# Fitting a minibinder to a MoaD/ThiS family protein

How do you cover a greasy patch without stranding the polar groups around it? The site on this MoaD/ThiS family protein from Candidatus Thiodiazotropha endoloripes combines aromatic and aliphatic side chains on its strands with loops carrying lysine, amides and proline. A binder has to displace water from the nonpolar surface while leaving the polar atoms either wet or hydrogen-bonded.

Target sequence: MGYQRQASEHQNRSIKLFYFAWLANKTGKQSEEIELPQSVTTIAELLKLLSMRRPEIAPVFDEALLRPIVNKQFAELFTHLDHGDEVALVPNQPTPPATADI

Starting minibinder: SEEEIDKMSLKELLELVEEMKKDPKFKELYKYIMDFYNQFSKMYGEGAEKDPRFRKLFEEILKMFLKAFLRENQ

Modelled complex:
């Protein structure tokens, strides 16, 4: 039935997430589709989710290292995410800093 | 300087990138910029270079990369 685990709000929010430059190498993906948990509504919360899902590379999802783009516009950490959004994570420098070198 | 980079037009930025191509010490930065452009334009789709929104995004990202490079090499 529809209430298998989580109840309530709009389910099935998914985004297409693009990893640019050295971030693609660290994640092993150029893009993926992610279904957002109900608790993840902003870019900041998305980065935390990614850190928690991939703890071996968590430092690469540092908000100080990445410039988010949502639907072809620069976004902020507080930008809300909705179903169908295209999210690009662009490193703000050409090479990974030592803190992200894993 | 970073202030000078912030004032550059996309045309001026692209001319700077072409000069970097000629200098071996900028070889990796040049490659990084070109790889980013290729990936970013594929995400954006056909007609990207003619779209003012794509060009504005790319301009800002170039400025970000160049400023980061200056910080690392000053």

The 74-residue binder meets the site with its third and fourth helices. Helix 3 runs past the target's F18, F20 and A21, while helix 4 lies against the target's K72 to F74 loop and its N92 and Q93. Each step mutates the best design so far, called the baseline. All structures and binding changes here are a model's predictions, not experimental observations.

## Step 1: Y44F/I61K/E72H

Y44F/I61K/E72H scores far below the starting design. The model cannot place this variant reliably on the target. In the baseline, the binder's Y44 rests against target K72, its I61 against target F74, and its E72 only grazes target Q93 and T95. Putting a charged lysine at a hydrophobic contact is a plausible culprit, but the three mutations are not separated here.

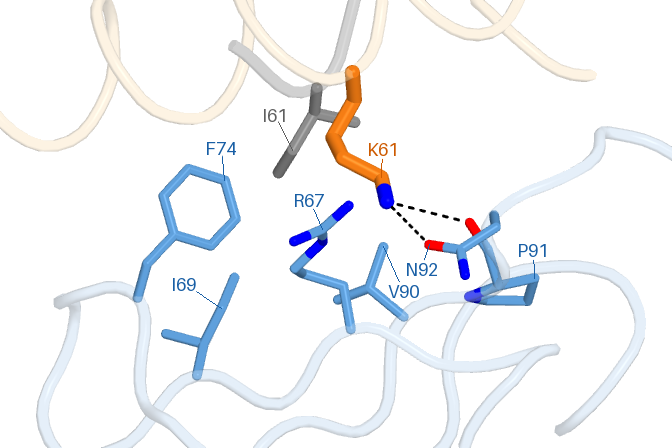
I61K near target I69, F74 and V90, with the old side chain in gray, the new one in orange and target residues in blue. The close-ups each come from a single predicted structure, whose polar contacts are dashed; the text goes by what most predictions agree on, which may be fewer bonds.

## Step 2: L57F

L57F is predicted to weaken binding. Leucine and phenylalanine at this helix 4 position both touch target K72, Q73 and F74, so the contacts alone do not explain the loss. The rigid ring may fit that loop less comfortably than the smaller, branched side chain.

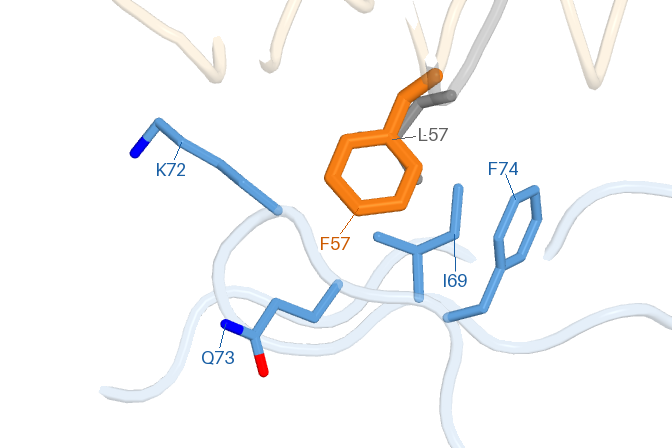
L57F with target I69, K72, Q73 and F74.

## Step 3: M43L/E60L/A68I

The calculation disfavors M43L/E60L/A68I, and the docking becomes uncertain. Originally the binder's M43 reaches target F18, F20 and A88, its E60 lies against target F74, and its A68 meets target Q93. Adding hydrophobic bulk evidently is not enough, though no one mutation can be blamed.

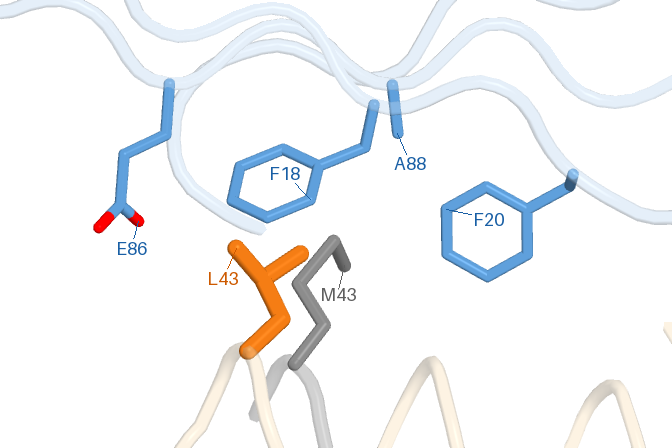
M43L with target F18, F20, E86 and A88.

## Step 4: Y32Q

Y32Q scores above the starting design and becomes the baseline. On helix 3, the tyrosine touches target A21 and P94, whereas the glutamine keeps only P94. The gain therefore comes with no new contact at this position. A slimmer, flexible polar side chain may be easier to accommodate between these target loops.

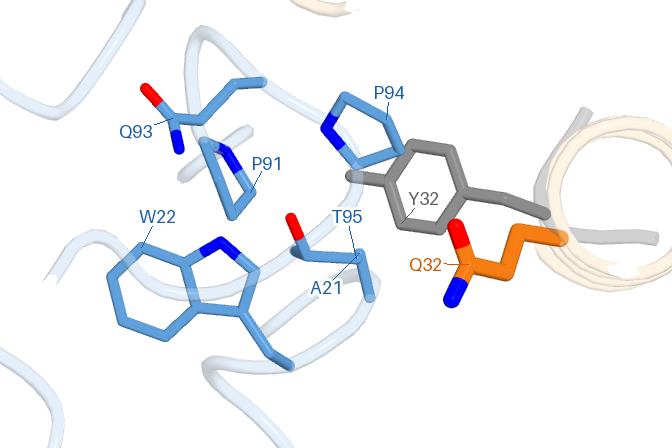
Y32Q with target A21, W22, Q93 and P94.

## Step 5: A68Y

A68Y is strongly disfavored by the calculation. Where alanine on helix 4 simply touches target Q93, tyrosine hydrogen-bonds to it and also covers target P94. The binder's L57 picks up target I69 as well. These apparent gains leave the drop unexplained, a reminder that more contact need not mean a better design.

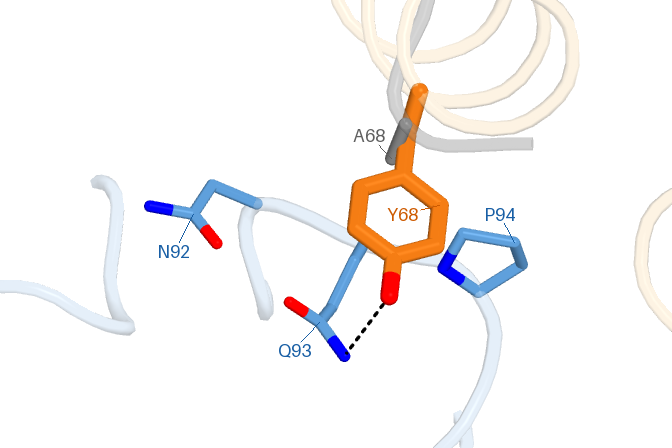
A68Y with target N92, Q93 and P94.

## Step 6: F65H

With F65H, the design scores below the baseline. The phenylalanine on helix 4 now lies along target N92, Q93 and P94. Histidine keeps the last two and hydrogen-bonds to the backbone of target P91, but gives up N92, while the binder's L57 again reaches target I69. The new bond may not repay the loss of a larger, less polar ring.

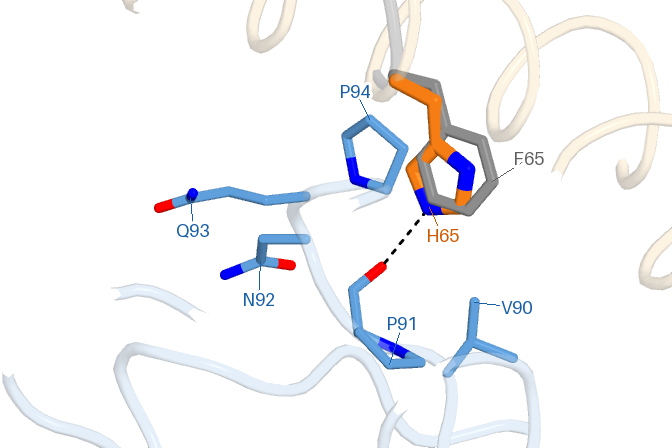
F65H with target P91, N92, Q93 and P94.

## Step 7: M64T

M64T is predicted to weaken binding sharply, and no dependable bound arrangement emerges. The binder's M64 extends from helix 4 to target R67 and N92. Threonine probably lacks that reach, and its branching near the backbone is also less suited to a helix.

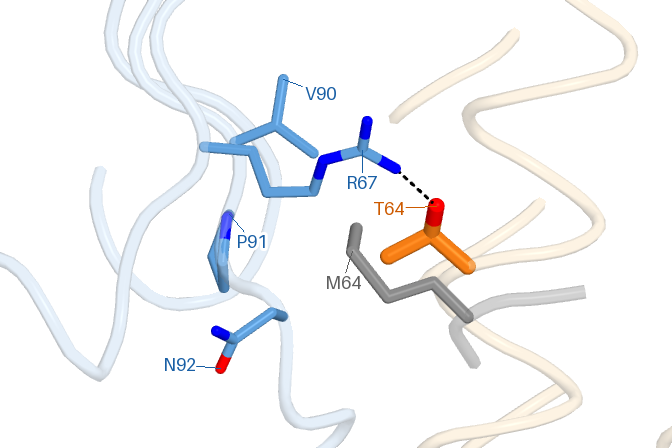
M64T with target R67, V90, P91 and N92.

## Step 8: L29G/E60L/A68K

L29G/E60L/A68K scores far below the baseline, leaving the binder's placement in doubt. The mutations alter the binder's contacts from L29 to target P94, E60 to target F74, and A68 to target Q93. Glycine removes a nonpolar side chain and may loosen helix 3, but its share of the loss is unknown.

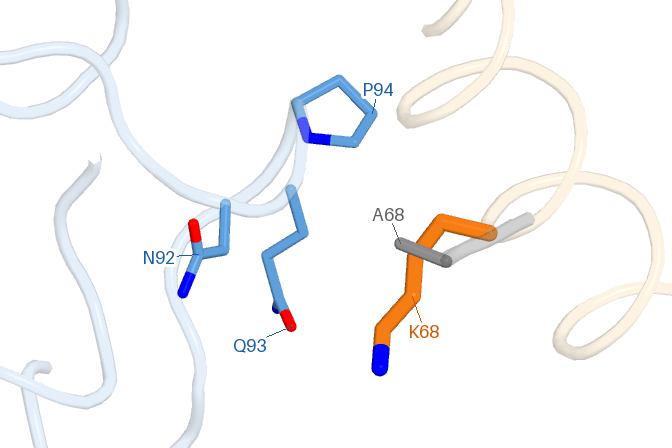
A68K with target N92, Q93 and P94.

## Step 9: A68M

The calculation strongly disfavors A68M. Alanine sits against target Q93, but with methionine the model finds no convincing complex. Both single enlargements of binder position 68 have now fared badly, suggesting that this baseline accommodates extra bulk there poorly.

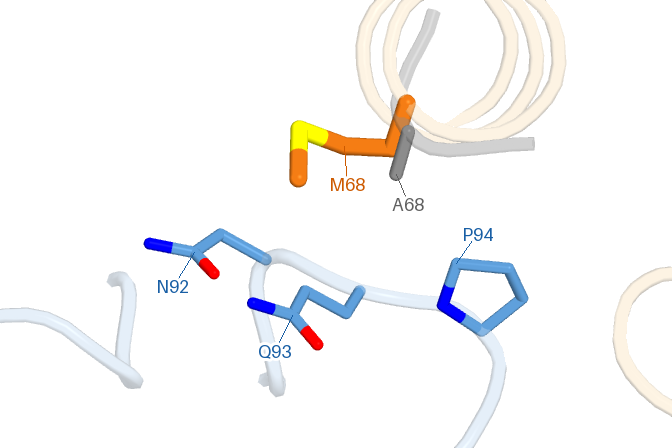
A68M with target N92, Q93 and P94.

## Step 10: Y44F

Y44F is predicted to strengthen binding substantially and joins Y32Q in the baseline. Both rings sit against target K72 from helix 3. Removing the hydroxyl may spare the cost of burying a polar group while keeping a surface for the lysine's hydrocarbon stem. The binder's L57 also gains target I69, though that happened in losing variants too.

Y44F was part of step 1, so that loss probably came from its companions, although the baseline has since changed.

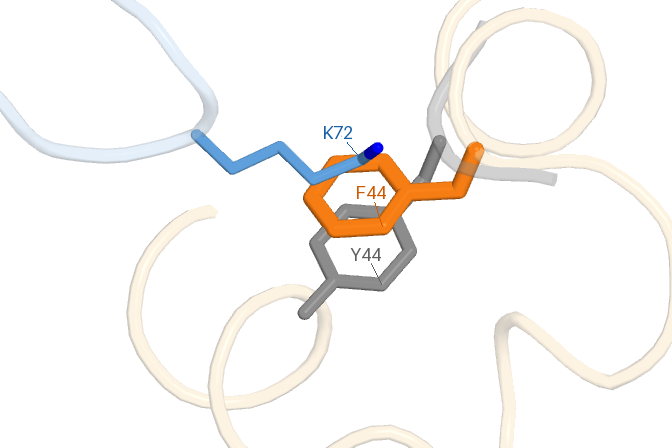
Y44F with target K72.

## Step 11: F36I/F65Y/A68Y

F36I/F65Y/A68Y is favored by the calculation, and all three mutations are carried forward. On helix 3, position 36 keeps target F20 and trades V90 for A21. The binder's Q32 now touches target W22 and hydrogen-bonds to its backbone, and its Q39 gains a bond to the backbone of target A21. Its M43 loses target A88.

On helix 4, Y65 retains phenylalanine's contacts with target N92, Q93 and P94, and adds both packing and a backbone hydrogen bond at target P91. The binder's Y68 bonds to target Q93 and covers P94, just as in step 5, where it scored poorly. Its value seems to depend on its surroundings. Shrinking position 36 might let the helices settle differently, but no single mutation can take the credit.

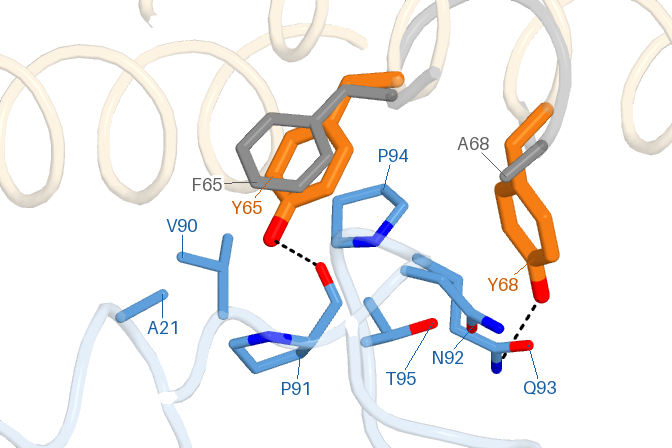
F65Y and A68Y with target P91, N92, Q93 and P94.

## Step 12: F40L

F40L scores about level with the baseline, which stays as it is. The helix 3 phenylalanine touches target F20 and I69, while leucine keeps only F20. A nonpolar contact with F20 appears sufficient here, without an aromatic ring.

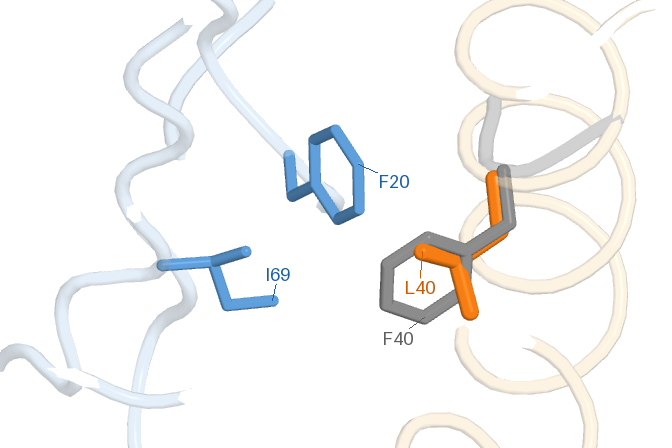
F40L with target F20 and I69.

## Step 13: K42N

K42N leaves predicted binding essentially unchanged and is not kept. The lysine on helix 3 only brushes target Q30, and asparagine has no consistent partner, as suits a peripheral position. The binder's Y65 gains a hydrogen bond to the backbone of target Q93, with no clear benefit.

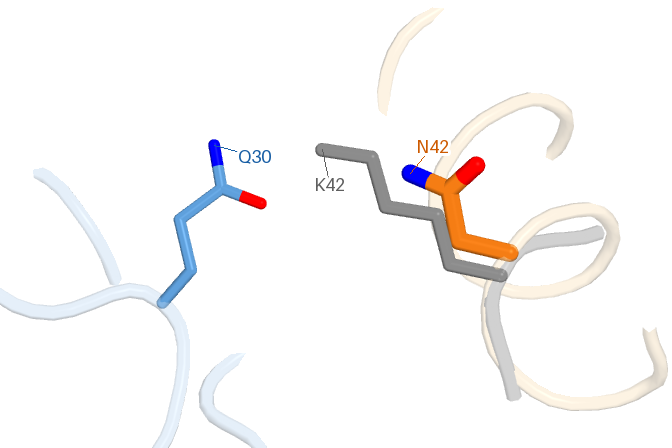
K42N with target Q30.

## Step 14: Y68W

The calculation is indifferent to Y68W, so tyrosine stays. Tryptophan likewise hydrogen-bonds to target Q93 and lies against target P94, although the binder's M43 loses a contact with target K72. In this setting, either hydrogen-bonding aromatic seems to serve.

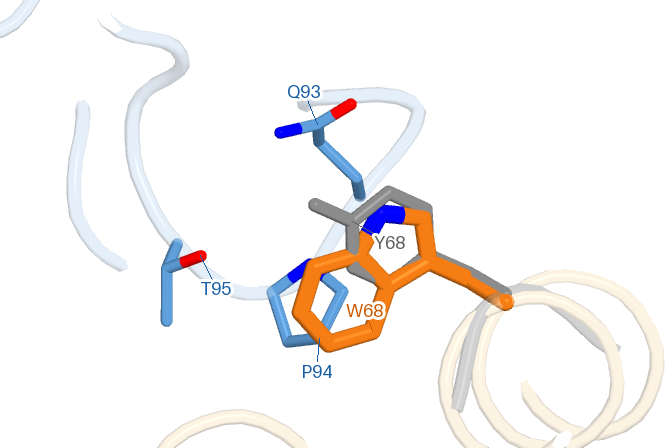
Y68W with target Q93, P94 and T95.

## Step 15: I36V/F40I/Y65I

I36V/F40I/Y65I scores far below the baseline. The binder's V36 loses target F20 and hardly reaches A21, and its I40 keeps target F20 but not I69. Its I65 gives up the hydrogen bond to target P91 and merely skims P94. The binder's L29 also loses target P94, and its Q32 loses target W22. Shortening three side chains together appears to hollow out the interface.

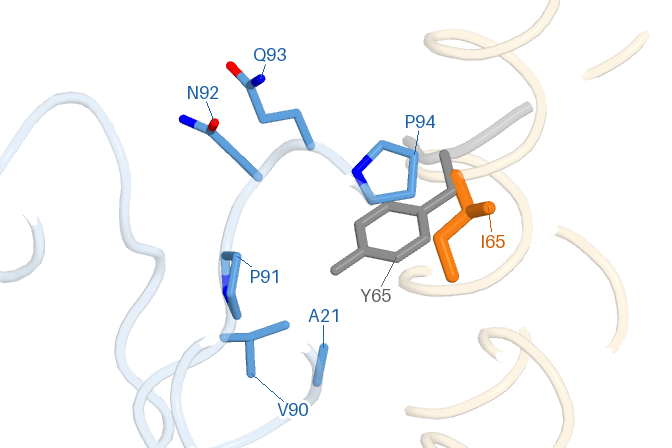
Y65I with target P91, N92, Q93 and P94.

## Step 16: Y65P

Y65P is predicted to weaken binding greatly. Tyrosine's backbone hydrogen bond and its coverage of target P91 to P94 give way to a faint contact with P94. The binder also loses Q32's packing against target W22, M43's against target K72, and Y68's bond to target Q93. Proline may distort helix 4 besides removing the ring, so this does not isolate the ring's worth.

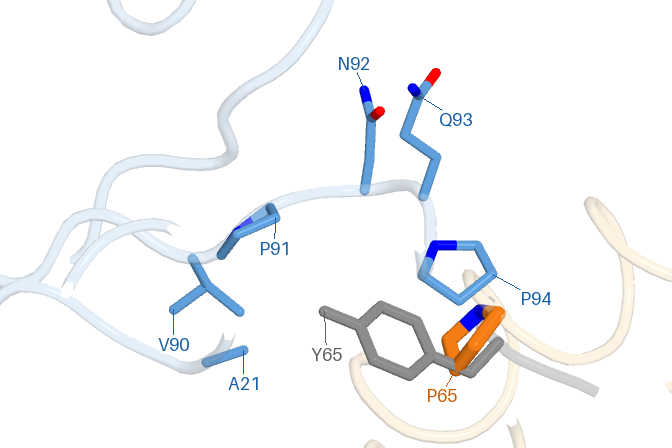
Y65P with target P91, N92, Q93 and P94.

## The resulting design

The best design is the step 11 baseline, carrying Y32Q/F36I/Y44F/F65Y/A68Y. It scores far above the start, and its interface is predicted with confidence.

Final sequence: SEEEIDKMSLKELLELVEEMKKDPKFKELYKQIMDIYNQFSKMFGEGAEKDPRFRKLFEEILKMYLKYFLRENQ

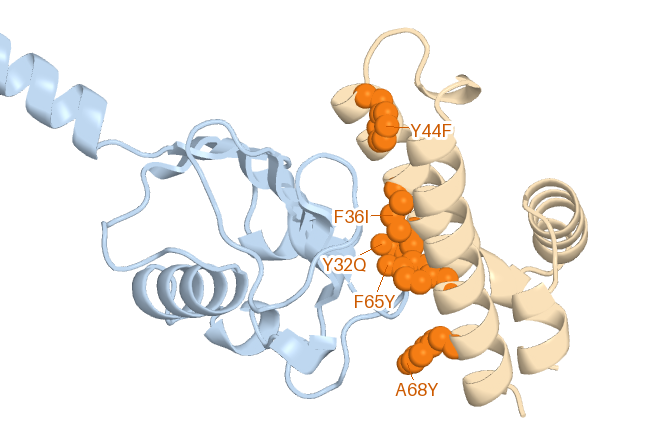
The final complex, with the target in pale blue, the binder in pale orange and side chains that differ from the start as orange spheres.

## What this target wants

The predictions favor a nonpolar center over target F18, F20, I69, F74 and V90, supplied by the binder's I36, F40, M43, L57 and I61. Leucine is tolerated at binder position 40 and preferred to phenylalanine at 57. Against target K72, binder position 44 does much better with phenylalanine than tyrosine.

Along target Y19 to W22, the favored design uses the binder's Q32 and Q39 to hydrogen-bond to the backbone. Along target P91 to P94, it uses a long methionine at binder position 64 and a large aromatic at 65, where tyrosine combines coverage with a backbone bond. Tyrosine or tryptophan suits binder position 68, but only in the setting that includes I36 and Y65.

The calculations argue against threonine at 64, histidine or proline at 65, enlarging 68 on its own, and trimming several central side chains together. Charge at 61 and glycine at 29 are suspect, though neither was tried alone. Throughout, an added hydrogen bond is no guarantee: the predictions appear to reward side chains that fit together with their neighbors.